Changing a minibinder against a plasmid stabilization system protein

The target is a plasmid stabilization system protein from an unclassified Pelotomaculum, possibly a single domain of it.

Target sequence: MGQKKYEVIISDAALNMLDSHIDFLARVNVNAARRTMDEILDNIESLQFNPERFPSYENRFLTDSHYRKMLSAKRYFIIYEISGNNVFVDYIVDCRQDYDWLIIS

Starting binder sequence: HRSEDYIVLTPEATLFLRLLKSHIAANRAAEQGEGSPEEEYERLLAELRAEAEEVKDDPEEYRKYMEVIEKVEEAVKEGKIRELLEELRRELQR

Every structure and every effect on binding described here comes from computation, with no experiment behind it.

1. Q: What happens when Leu17, in the binder's first helix, is changed to Tyr?

A: The variant is predicted to bind far worse than the starting design, which remains the template. Leu17 rests against the target's Leu41, but with Tyr the complex cannot be modelled reliably. A large ring with a polar tip may fit this hydrophobic spot poorly.

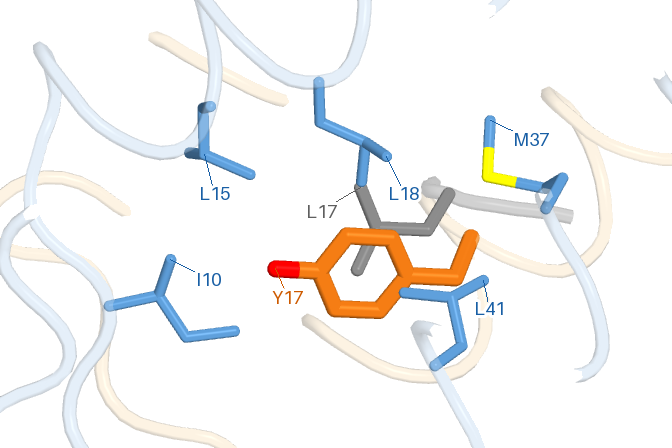
Leu17 to Tyr, with the old side chain in gray, the new one in orange and the target's Ile10, Leu15, Leu18, Met37 and Leu41 in blue. Dashes in these pictures mark polar contacts in a single prediction; a bond that most other predictions lack is treated as absent in the text.

2. Q: How does Glu40 to Ser, in the binder's second helix, fare?

A: It scores far below the template. Glu40 forms a salt bridge with the target's Arg34, which short, neutral Ser cannot reproduce. No dependable binding arrangement emerges, plausibly because that pairing is lost.

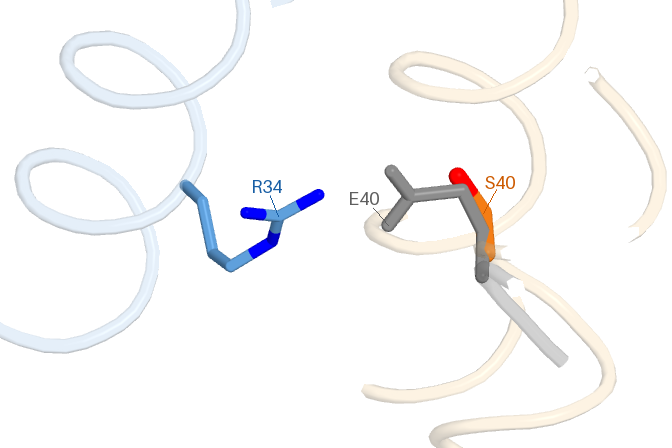
Glu40 to Ser beside the target's Arg34.

3. Q: What about Leu9 to Gln, just past the binder's first strand?

A: This is expected to hurt greatly. Leu9 makes a backbone hydrogen bond with the target's Val8 and lies against Val8, Ile44 and Glu45. The variant's placement is uncertain. Gln could still make the backbone bond, so the likelier problem is a polar amide in a largely hydrophobic site.

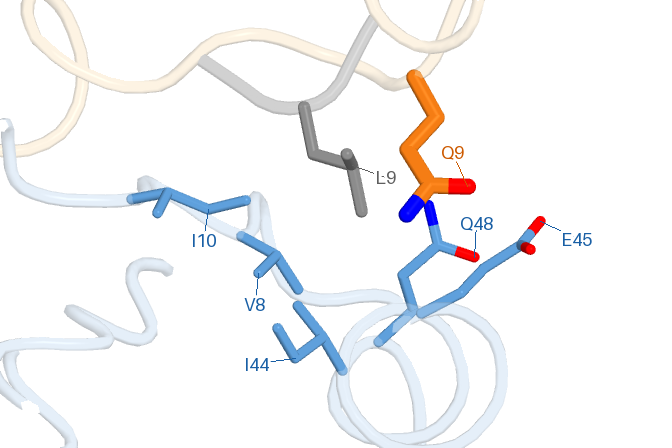
Leu9 to Gln, laid onto the earlier design's pose, with the target's Val8, Ile10, Ile44, Glu45 and Gln48.

4. Q: What does the binder's Glu40 to Arg do?

A: Predicted binding is much worse, and the template stays. The variant has no trustworthy pose to inspect, but the change replaces the partner of the target's Arg34 with a charge that should repel it.

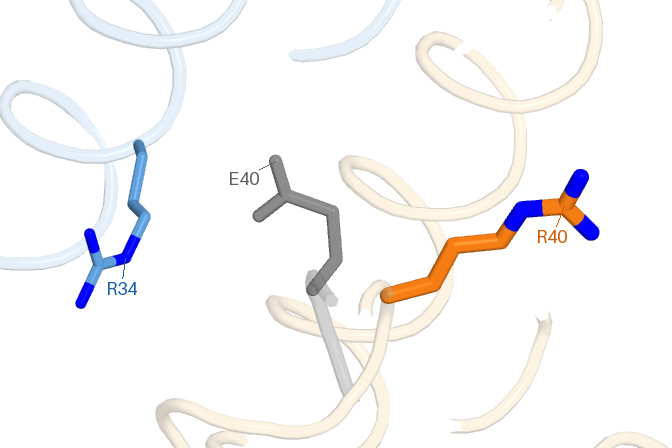
Glu40 to Arg near the target's Arg34.

5. Q: How does Arg82 to Glu, in the binder's fourth helix, compare?

A: It scores above the template and takes its place. Neither Arg nor Glu touches the target consistently here, so the contacts do not explain the gain. An effect through overall charge or the binder's own fold is possible.

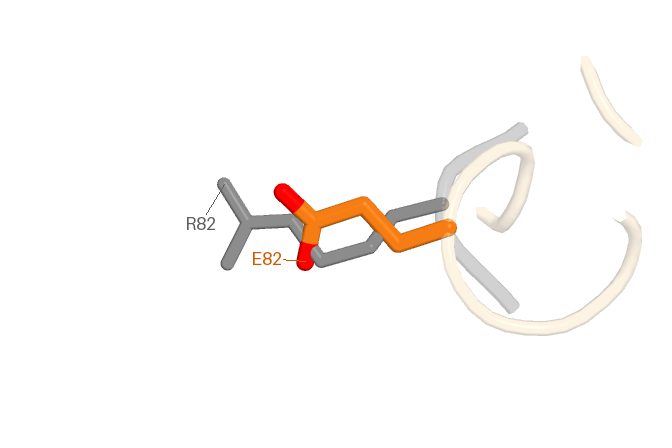
Arg82 to Glu, with no target residue close enough to be drawn.

6. Q: What follows from Tyr6 to Leu, in the binder's first strand?

A: The variant is predicted to bind far worse than the new template. Tyr6 lies against the target's Ile9, Ser11 and Phe88, whereas the Leu variant finds no convincing position. Hydrophobicity alone seems insufficient, and the broad ring may be needed to cover this surface.

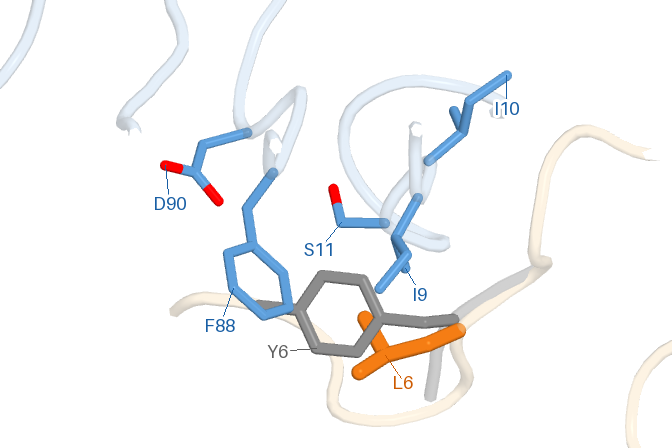
Tyr6 to Leu with the target's Ile9, Ile10, Ser11, Phe88 and Asp90.

7. Q: And the binder's Glu40 to Leu?

A: It is expected to hurt badly, and the modelled complex is again unreliable. Leu is close to Glu in size but cannot form the salt bridge to the target's Arg34. Taken with Ser and Arg, this points to the negative charge as what matters.

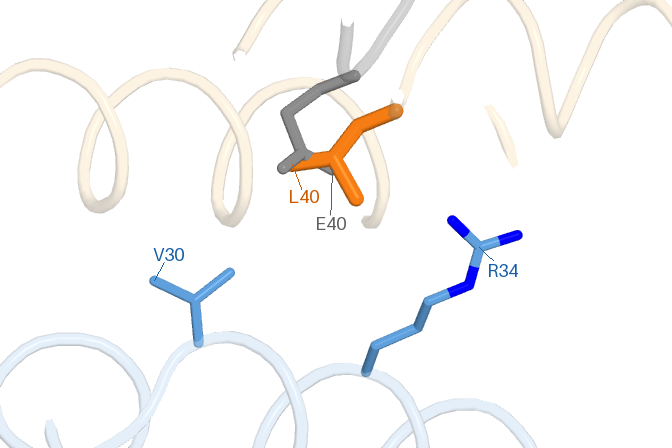
Glu40 to Leu with the target's Val30 and Arg34.

8. Q: What is the effect of Arg94 to Val, at the binder's C-terminus?

A: The variant scores below the template and is set aside. Arg94 only grazes the target's Glu7, and Val has no lasting contact. A loose attraction between opposite charges may be lost, though so faint a contact is weak evidence.

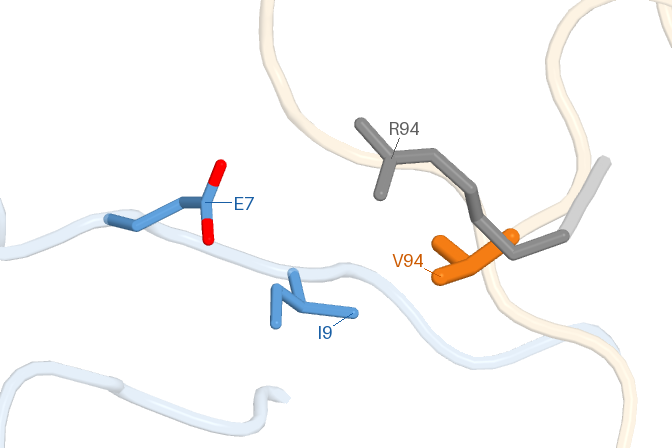
Arg94 to Val near the target's Glu7 and Ile9.

9. Q: What comes of Asp5 to Pro, in the loop before the binder's first strand?

A: It is predicted to bind better and becomes the template, keeping Glu82. Asp5 touches the target's Asp12 and shares a backbone hydrogen bond with it. Pro keeps that bond, although the packing on Asp12 drops away in this comparison, as does that of the binder's Tyr6 on the target's Ser11. The gain may come from removing a negative charge beside Asp12, or from stiffening the approach to the strand.

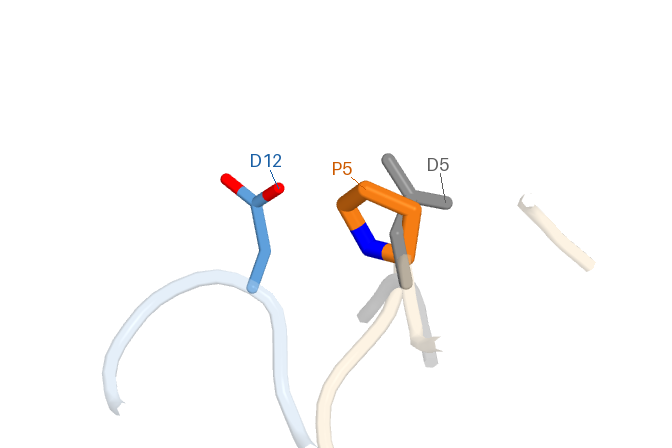
Asp5 to Pro beside the target's Asp12.

10. Q: How does the binder's Leu17 to Phe turn out?

A: It scores far below the template. Leu17 now contacts the target's Met37 and Leu41. Phe keeps both and reaches Ile10 and Leu15 too, while the binder's Arg94 gains a salt bridge to the target's Glu7. These added contacts do not explain the drop. Perhaps the ring crowds a space that Leu fills comfortably.

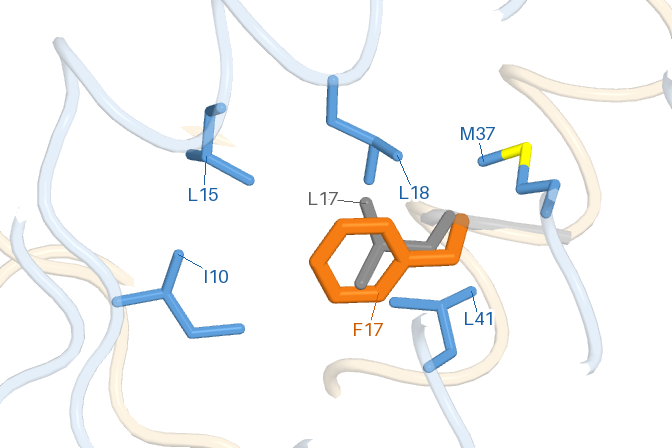
Leu17 to Phe with the target's Ile10, Leu15, Leu18, Met37 and Leu41.

11. Q: What if the change in the binder is Leu17 to Asp?

A: The variant is predicted to bind much worse, with no well-defined docking. Asp would put a charge against the target's Met37 and Leu41, where shedding water is costly. Together with the aromatic variants, this suggests that the site selects for both shape and hydrophobicity.

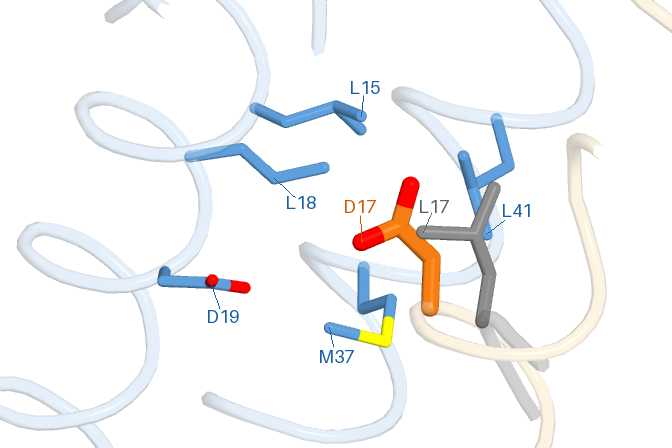
Leu17 to Asp with the target's Leu15, Leu18, Asp19, Met37 and Leu41.

12. Q: What does Leu20 to Phe, a turn further along the same binder helix, bring?

A: It is expected to hurt severely. Leu20 sits against the target's Asp19 and Met37, and with Phe the binder cannot be placed with confidence. The rigid ring may be too bulky for the gap between the helices.

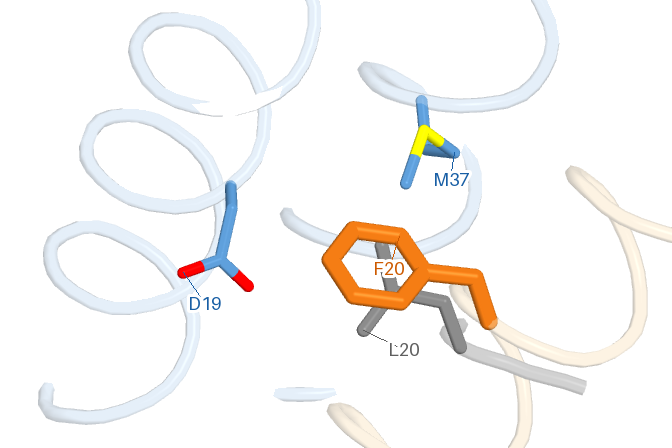
Leu20 to Phe with the target's Asp19 and Met37.

13. Q: How does Leu17 to Tyr do in a binder that now carries Pro5 and Glu82?

A: It again scores far below the template. Leu's packing on the target's Met37 and Leu41 gives way to an uncertain complex. The changes elsewhere do not appear to make a ring any more acceptable here.

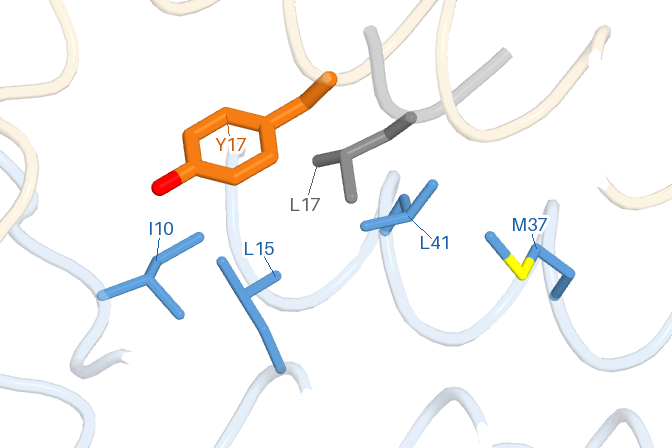
Leu17 to Tyr with the target's Ile10, Leu15, Met37 and Leu41.

14. Q: What happens with Arg28 to His, late in the binder's first helix?

A: This variant is predicted to bind far better and becomes the template, retaining Pro5 and Glu82. Arg28 hydrogen-bonds to the backbone of the target's Ala26 and Arg27 and leans on them and Val30. His still touches Ala26 and Arg27 but hydrogen-bonds to the target's Asp23 instead. The binder's Ile24 also gains packing on the target's Asp19 and Asp23, and its Ala25 on the target's Arg34. A shorter, mostly neutral side chain probably eases repulsion from Arg27 and lets the helix settle closer.

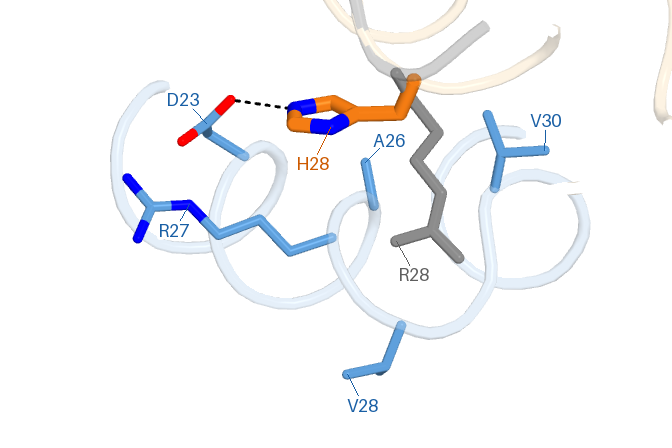
Arg28 to His with the target's Asp23, Ala26, Arg27, Val28 and Val30.

15. Q: What about Arg43 to Ser, in the binder's second helix?

A: Predicted binding is essentially unchanged, so the template keeps Arg43. That residue lies near the like-charged Arg34 of the target, while Ser makes no regular contact. The apparent repulsion seems to cost little, perhaps because flexible side chains can move apart.

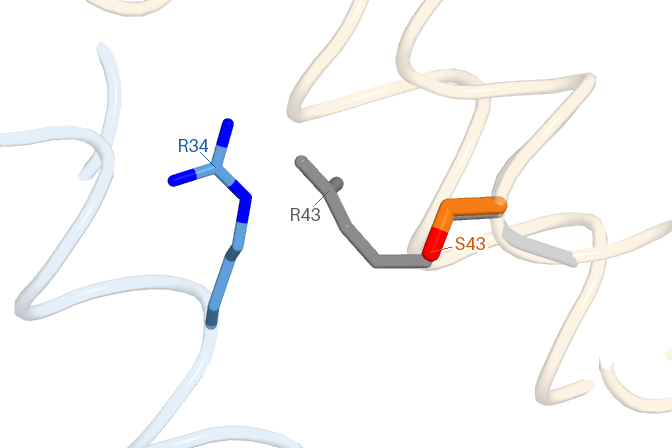
Arg43 to Ser near the target's Arg34.

16. Q: What does Glu40 to Arg do with His28 present in the binder?

A: It is expected to hurt heavily, as before. This time the model shows the salt bridge to the target's Arg34 replaced by neighbouring positive charges. The binder's Gln32 and Glu34 also lose touch with the target's Val30, including Gln32's hydrogen bond to its backbone. Glu40 may therefore help hold this whole edge of the interface.

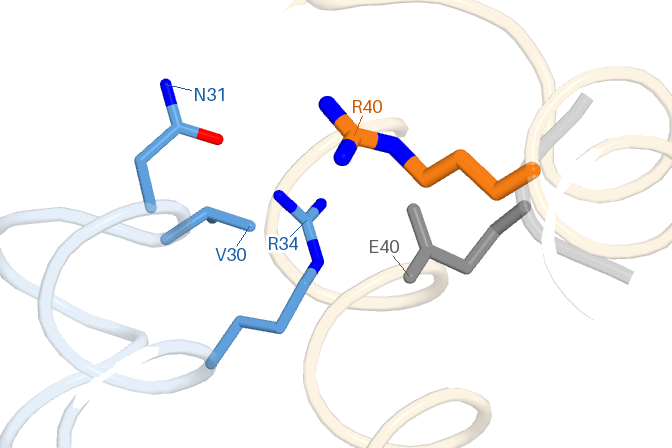
Glu40 to Arg with the target's Val30, Asn31 and Arg34.

17. Q: How does Lys21 to Asp, in the binder's first helix, compare?

A: The variant scores far below the template and is not kept. Lys21 lies along the target's Met37 and Asp38 and forms a salt bridge with Asp38. Asp still touches Met37 but faces Asp38 with a like charge. The binder's Leu20, Ala25 and Glu34 lose their packing on the target's Met37, Arg34 and Val30 respectively, suggesting that the disturbance spreads.

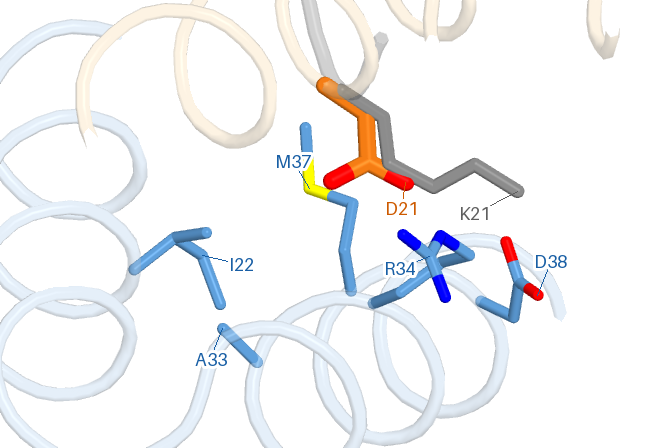
Lys21 to Asp with the target's Ile22, Ala33, Arg34, Met37 and Asp38.

The best design overall carries Asp5 to Pro, Arg28 to His and Arg82 to Glu. It is predicted to bind far better than the starting design, and its interface is modelled with confidence.

Final binder sequence: HRSEPYIVLTPEATLFLRLLKSHIAANHAAEQGEGSPEEEYERLLAELRAEAEEVKDDPEEYRKYMEVIEKVEEAVKEGKIEELLEELRRELQR

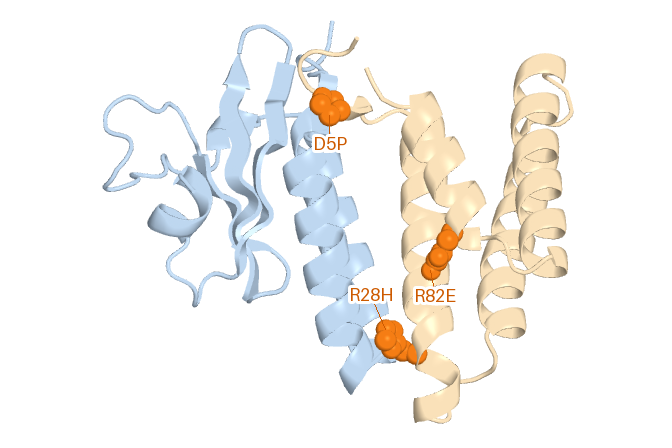
The whole final complex, with the target in pale blue, the binder in pale orange and the side chains that differ from the start as orange spheres.

Against this target, the predictions favor a short binder strand whose backbone pairs with the target's Val8, Ile10 and Asp12, with Pro at binder position 5, aromatic Tyr at 6 and hydrophobic Leu at 9. They favor Leu at binder positions 17 and 20, facing the target's hydrophobic patch around Met37 and Leu41. Around that patch they favor matched polar partners: the binder's Lys21 for the target's Asp38, Glu40 for Arg34, and compact His28 for Asp23. Glu at binder position 82 and Arg at 94 are preferred for less clear reasons, while 43 accepts Arg or Ser. The changes to avoid are rings at 17 or 20, Gln at 9, Asp at 17, Leu in place of Tyr6, and any that break the salt bridges at 21 and 40.